Engineer: The target is the bacterial cysteine-rich protein YhjQ: MSKYSSCLEACQECAVACQNCLYQMAGMESSNDCPKCCIECAEICEQAVRVLARDSRYAEQYCQLCAEICDWCAEQCGEHDHEHCKKCAEACRECAEECRKMVGAAA

The starting nanobody, numbered sequentially along its chain, is: QVQLQESGGGLVQAGGSLRLSCAASGNTDIIYSMGWYRQAPGKEREFVAAITRGGRAEYADSVKGRFTISRDNAKNTVYLQMNSLKPEDTAVYYCASNGLLYWGQGTQVTVSS

Structure prediction before any mutation:
């Protein structure tokens, strides 16, 4: 089991939720950055999974950027009442929290 | 380019309180979340608290219930209210943003017993 298992799992769940939200929002009008934020968030979460899985020397840097993007995405998606948006916002909040815990080892 | 400037550190007795401030300047439009990190002598830097543009706060377990982070978006400033301070809270406290791309110079907090 990876020493980063909770962060890796959170990033996996977030990537899935963001891809789903992106797809479900396709063709819908949005008054905010959703689903544009879902594009960025899914991509950084997928990269975070890869770097955590291989114990990359850069894993902490990617996780910190991931936390930043997840904060943005959680709040943009959280403004919508759709189920896929609510799930995405929750996954992003949890992912950001887990990713921030990774900062100490890089400093 | 973003510049971060911390203030409010100092010496305080155990059980006391301090309030840290971090003012952001420059291209602040690129800032979404701001946070506080700390580094004690001989230890690695650790996360303390963060707050998003929308006001959602996150805390490390070690400070939850004792520290409160807040944000004034109009002033591009975040605050860290530190209550019930312990000697273990002694550290240089850094403000950071943008996935830790930008850091302040740090402010020393010393908690004496």
């Amino acid at each position: 089991m990876s020493k980063y298992s909770s962060c890796l799992e959170a990033c996996q769940e977030c990537a899935v939720a963001c891809q789903n939200c992106l797809y479900q929002m396709a063709g819908m009008e949005s008054s905010n950055d959703c689903p544009k934020c879902c594009i960025e968030c899914a991509e950084i979460c997928e990269q975070a999974v890869r770097v955590l899985a291989r114990d990359s020397r850069y894993a902490e840097q990617y996780c910190q950027l991931c936390a930043e993007i997840c904060d943005w995405c959680a709040e943009q998606c959280g403004e919508h009442d759709h189920e896929h948006c609510k799930k995405c916002a929750e996954a992003c909040r949890e992912c950001a929290e887990e990713c921030r815990k990774m900062v100490g080892a890089a400093a | 380019q973003v510049q971060l400037q911390e203030s409010g550190g100092g010496l305080v007795q155990a059980g006391g309180s301090l309030r840290l401030s971090c003012a952001a300047s420059g291209n602040t439009d690129i800032i979404y979340s701001m946070g506080w990190y700390r580094q004690a002598p001989g230890k690695e830097r650790e996360f303390v608290a963060a707050i998003t543009r929308g006001g959602r706060a996150e805390y490390a377990d070690s400070v939850k219930g004792r520290f409160t982070i807040s944000r004034d978006n109009a002033k591009n400033t975040v605050y860290l209210q530190m209550n019930s301070l312990k000697p273990e809270d002694t550290a240089v406290y850094y403000c950071a943003s943008n996935g830790l791309l930008y850091w302040g110079q740090g402010t020393q907090v010393t908690v004496s017993s």

Analyst: All structures and binding effects here are predicted from modelled interfaces, not measured.

Engineer: How does R to Q at position 56 alter the binder's interaction with the target?

Analyst: The predicted interaction is greatly diminished. R56, in CDR2, forms a salt bridge with the target's D71 and lies against its R93. With glutamine, no reliable bound arrangement emerges. The shorter, neutral side chain cannot supply that charge pairing, which is probably the problem. R56 stays.

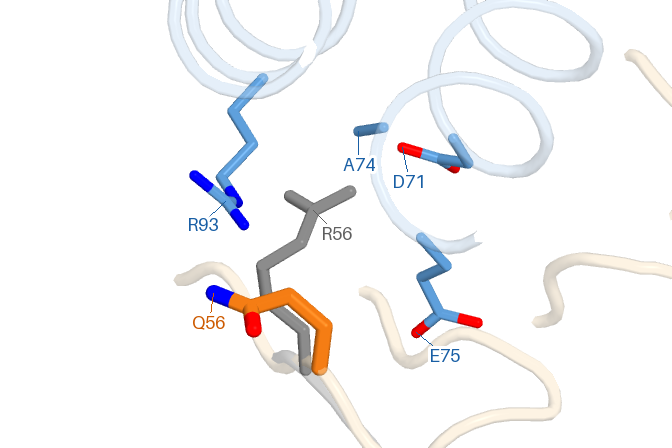
R to Q at binder position 56, with the old side chain in gray, the new one in orange, and target residues D71, A74, E75 and R93 in blue. The close-ups each come from a single predicted structure, whose polar contacts are dashed; some don't hold up in repeat predictions, and the text doesn't count them.

Engineer: Does G to F at position 99 give better affinity than the parent sequence has?

Analyst: No, predicted affinity is far poorer. G99, in CDR3, only grazes the target's Q64, L65 and E68, and the phenylalanine mutant has no dependable placement. There may be too little room for a ring, or the loop may need glycine's flexibility. We keep G99.

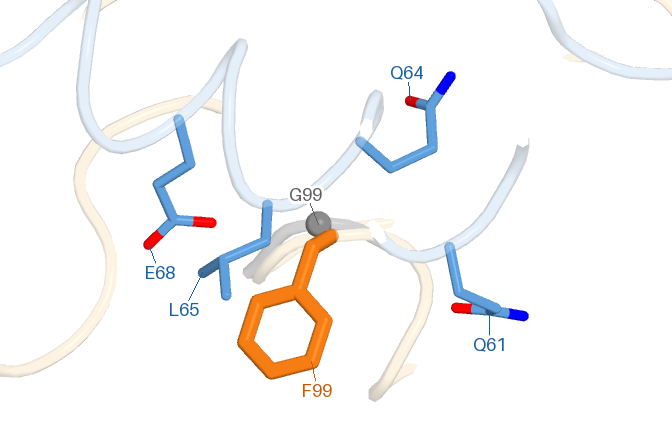
G to F at binder position 99, with target residues Q61, Q64, L65 and E68.

Engineer: Would G to K at position 54 be worth keeping?

Analyst: Yes, predicted binding improves. G54, in CDR2, hydrogen-bonds through its backbone to the target's E75. Lysine instead rests against E75 and reaches E79 for a salt bridge, so a long, positive side chain seems to suit this acidic stretch. The binder's framework also gains contacts: Y37 hydrogen-bonds to target Q64, while E44 and R45 meet target A107 and V103, respectively. This mutant becomes the parent sequence.

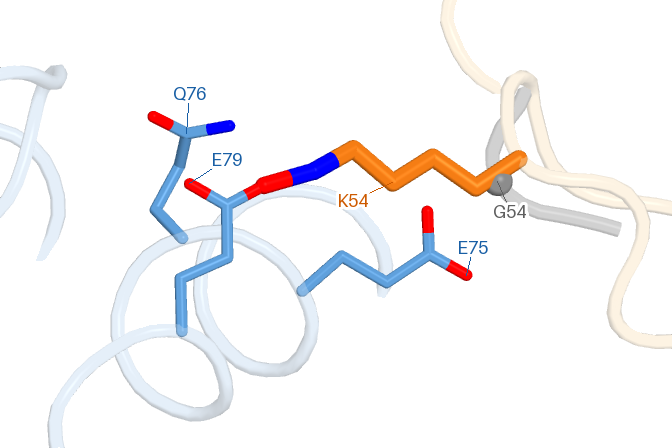
G to K at binder position 54, with target residues E75, Q76 and E79.

Engineer: I'm planning to introduce G to V at position 99. What happens to binding?

Analyst: It is predicted to decrease. Glycine skims the target's Q61, Q64, L65 and E68, whereas valine settles against E68 alone. That closer contact brings no benefit, perhaps because a branched, nonpolar group suits neither the loop's shape nor an acidic neighbour. G99 remains.

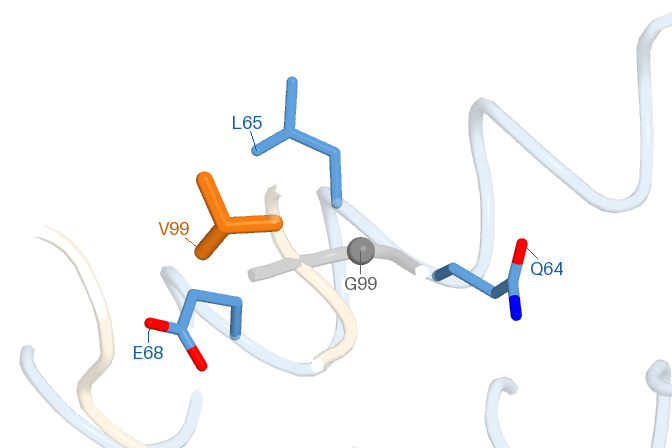
G to V at binder position 99, with target residues Q64, L65 and E68.

Engineer: If E to S at position 58 were the only difference from the parent sequence, would binding remain the same?

Analyst: No, it is expected to decrease. E58, in CDR2, lies against the target's E97 and R100, forming a salt bridge with R100 despite the like charge on E97. Serine hardly reaches R100. Binder R45 also loses target V103, and binder R56 loses a salt bridge to target E75. Serine is probably too short, so we keep E58.

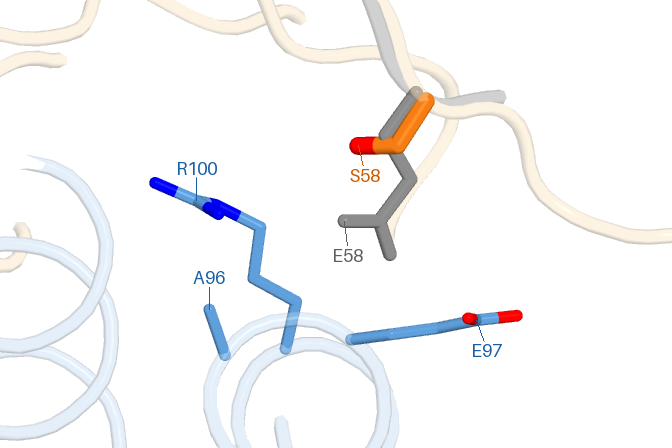
E to S at binder position 58, with target residues A96, E97 and R100.

Engineer: What does Y to N at position 32 do to the interaction?

Analyst: It sharply weakens the predicted interaction. Y32, in CDR1, spreads across the target's D71, W72 and E75, hydrogen-bonding to E75 and, through its backbone, to E68. The asparagine mutant finds no convincing fit. Asparagine can form hydrogen bonds, but presumably cannot replace the ring's surface and reach. Y32 stays.

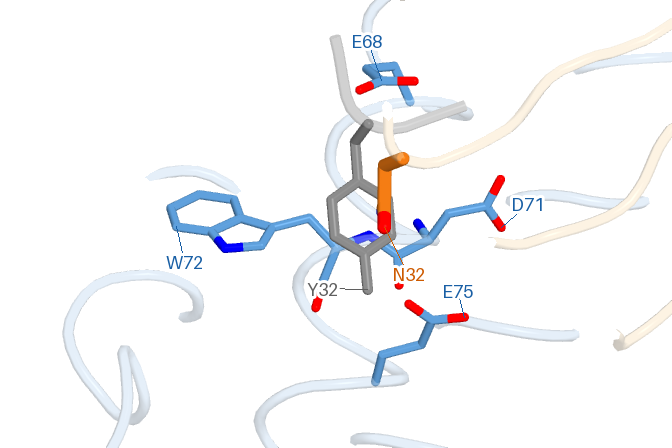
Y to N at binder position 32, with target residues E68, D71, W72 and E75.

Engineer: Do S to R at position 33 and N to M at position 98 together give better affinity?

Analyst: No, computed affinity is much poorer. S33, in CDR1, hydrogen-bonds to the target's D71 and, through its backbone, to E68. N98, in CDR3, just brushes E68. With both mutations the binding arrangement becomes uncertain. Arginine may crowd serine's site, but this mutant cannot separate the two effects. Neither is kept.

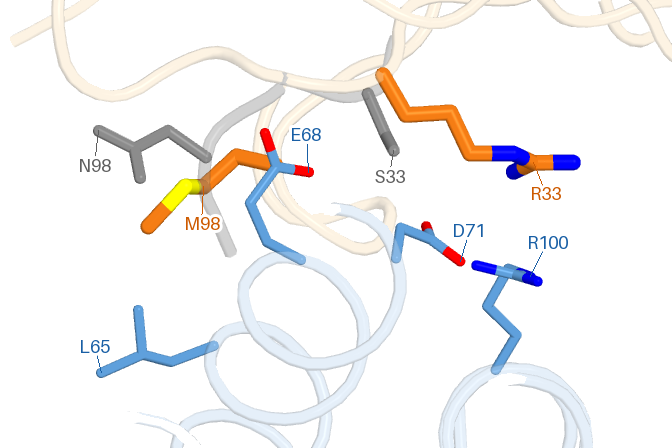
S to R at binder position 33 and N to M at position 98, with target residues L65, E68, D71 and R100.

Engineer: With K54 now present, would G to F at position 99 be worth adopting?

Analyst: No, predicted binding declines steeply. In place of glycine's faint contacts, phenylalanine presses against the target's Q64 and L65 and makes a backbone hydrogen bond to E68. However, binder Y32 and S33 both lose their backbone bonds to E68, and binder E44 loses target A107. The ring appears to gain its contacts at CDR1's expense. The parent sequence is unchanged.

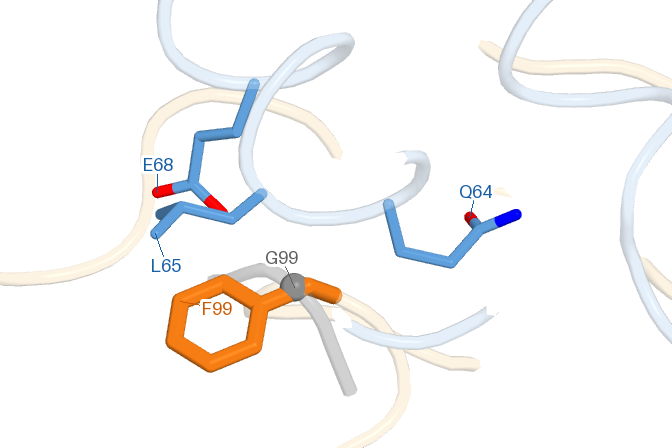
G to F at binder position 99, with target residues Q64, L65 and E68.

Engineer: Suppose I introduce R to T at position 53 and G to A at position 99. What happens?

Analyst: Modelled binding drops substantially. R53, in CDR2, only grazes the target's E75, and threonine makes no lasting contact. Alanine retains just a faint touch on target E68. Binder Y37 loses its bond to target Q64, binder E44 loses target A107, and binder E58 comes near the like-charged target D71. Losing a positive charge beside an acidic surface could matter, as could losing glycine, but neither is isolated here. Both mutations are dropped.

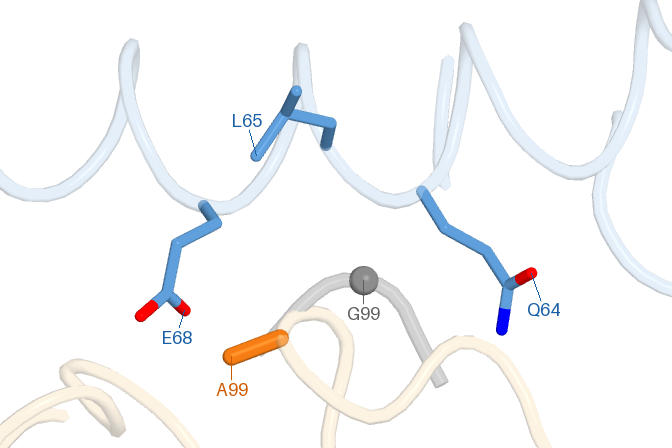
G to A at binder position 99, with target residues Q64, L65 and E68.

Engineer: With only E to H at position 58, would binding remain the same?

Analyst: No, the prediction is a decrease. Histidine gives up glutamate's salt bridge to the target's R100 and its contact with E97, making only slight contact with D71 and R100. Binder S33 loses its backbone bond to target E68, and binder R56 sits near the like-charged target R93. The ring seems a poor substitute for a flexible side chain with a polar tip. E58 is retained.

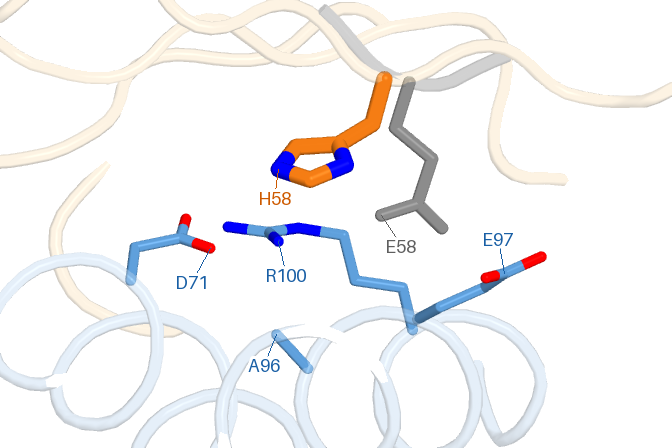
E to H at binder position 58, with target residues D71, A96, E97 and R100.

Engineer: How does E to K at position 58 affect the interaction?

Analyst: The predicted interaction is severely diminished, with no trustworthy placement on the target. Lysine might complement the target's E97, but it replaces the salt bridge to R100 with a likely repulsion. We stay with E58.

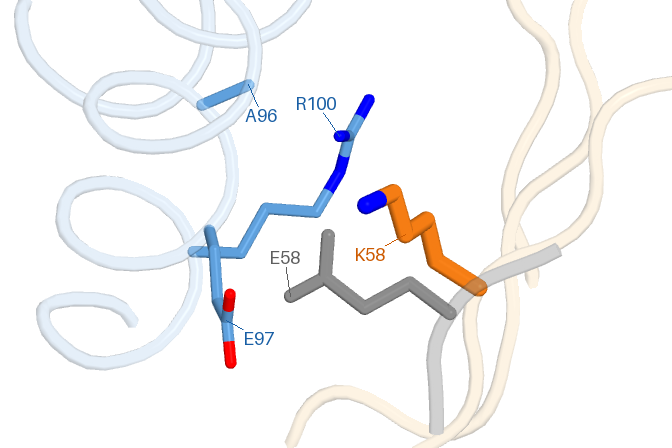
E to K at binder position 58, with target residues A96, E97 and R100.

Engineer: Does N to Y at position 98 give better affinity than the parent sequence has?

Analyst: Yes, predicted affinity is better. Asparagine hardly meets the target's E68, while tyrosine lies against Q64, E68 and R100, apparently filling underused space. Binder Y32 gains contact with target E68. Binder Y37 trades its bond to target Q64 for one to the backbone of R100, and also meets G104. Binder E44 and R45 lose their contacts with target A107 and V103, so those look dispensable. This is the new parent sequence, carrying K54 and Y98.

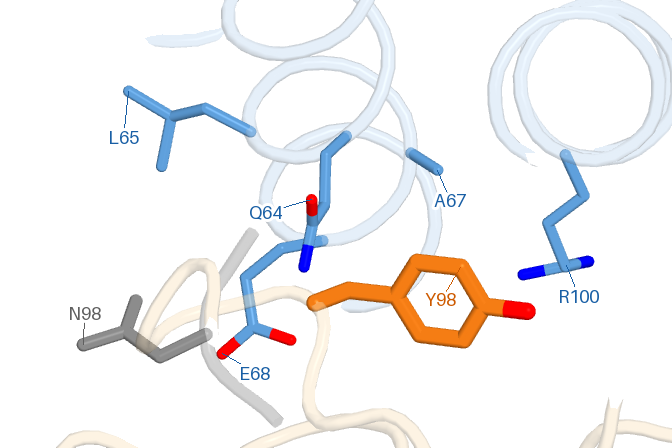
N to Y at binder position 98, with target residues Q64, L65, A67, E68 and R100.

Engineer: Would S to R at position 33, on its own, be worth keeping?

Analyst: No, predicted binding declines sharply. Serine's hydrogen bonds to the target's E68 and D71 give way to an unresolved binding arrangement. Both partners are acidic, yet arginine does not help, which suggests that fit matters more than charge here. S33 stays.

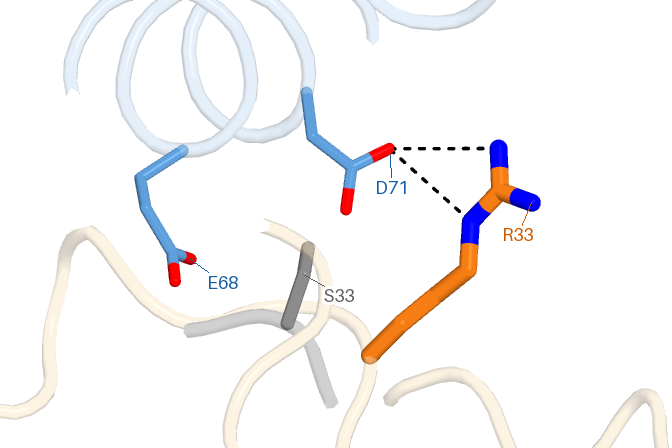
S to R at binder position 33, with target residues E68 and D71.

Engineer: I'm planning E to Q at position 58 with Y to T at position 102. What happens to binding?

Analyst: It is predicted to increase. Glutamine keeps glutamate's length and its contact with the target's E97, but removes the like-charge pairing and hydrogen-bonds to that residue's backbone. A hydrogen bond to target R100 replaces the salt bridge. Position 102, in CDR3, only brushes target Q64 with either side chain. The contacts point toward Q58, but neither mutation appears alone, so the gain belongs to the pair. Both join the parent sequence.

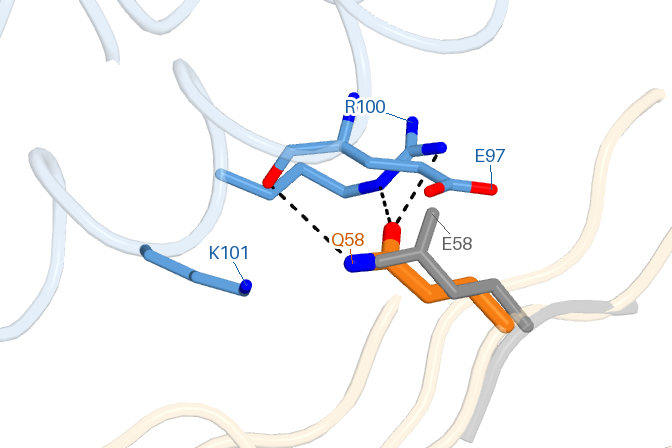
E to Q at binder position 58, with target residues E97, R100 and K101.

Engineer: If T to R at position 52 and Y to D at position 98 were the only differences, would binding remain the same?

Analyst: No, it is expected to fall greatly. T52, in CDR2, nestles against the target's D71 and E75 and hydrogen-bonds to E75, while Y98 covers target Q64, E68 and R100. The double mutant has no credible bound arrangement. Arginine may be too bulky, and aspartate removes the ring while putting negative charge near E68. Either could be responsible, and neither is kept.

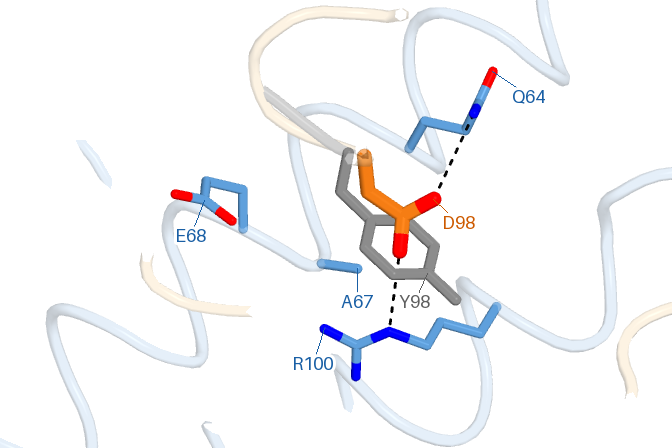
Y to D at binder position 98, with target residues Q64, A67, E68 and R100.

Engineer: How does D to S at position 29 alter the interaction?

Analyst: It leaves the predicted interaction essentially unaltered. Neither side chain at this CDR1 position makes lasting contact with the target, which probably explains the indifference. D29 stays.

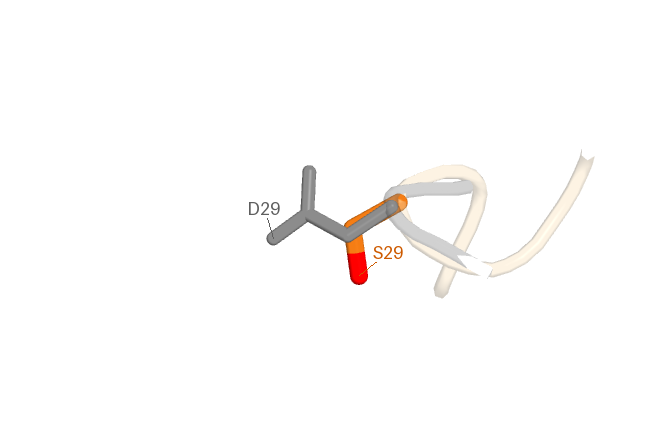
D to S at binder position 29, with no target residue close enough to be drawn.

Engineer: Which design is best overall?

Analyst: The one carrying G to K at position 54, E to Q at position 58, N to Y at position 98 and Y to T at position 102. Its modelled interface is confident, and it is predicted to bind far better than the starting nanobody.

Its sequence is: QVQLQESGGGLVQAGGSLRLSCAASGNTDIIYSMGWYRQAPGKEREFVAAITRKGRAQYADSVKGRFTISRDNAKNTVYLQMNSLKPEDTAVYYCASYGLLTWGQGTQVTVSS

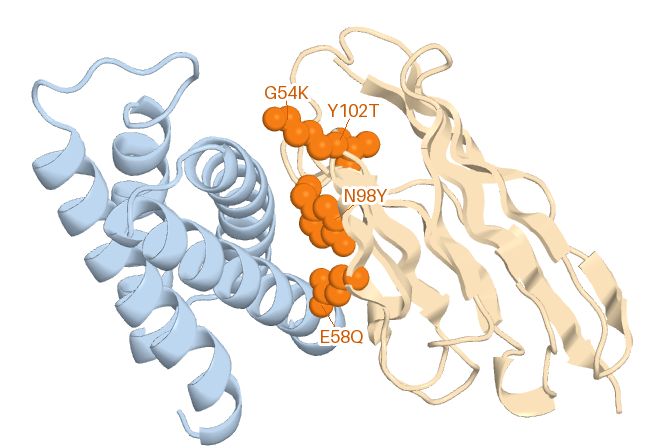
The final complex, with the target in pale blue, the binder in pale orange, and side chains that differ from the start as orange spheres.

Engineer: What does this target want from a binder?

Analyst: The predictions favor a close match to its acidic helical stretch of E68, D71, E75 and E79. On the binder, that means an aromatic Y32, small hydrogen-bonding side chains at S33 and T52, and long, positive ones at K54 and R56.

Around the target's E97 and R100, they favor a polar side chain of glutamate's length at binder position 58, with neutral glutamine in the best design, where it accompanies T102. The binder's Y98 spans target Q64, E68 and R100. Binder F47 and A50 also meet R100, Y37 and W103 cover target V103, and L101 meets target Q61 and Q64, though no mutant probes these supporting positions.

The predictions argue against shrinking binder Y32, swapping R56 for glutamine, replacing G99 with larger side chains, or putting serine, histidine or lysine at position 58. Positive charge appears useful where it has room to reach an acidic partner, as at position 54, but is best avoided at position 33.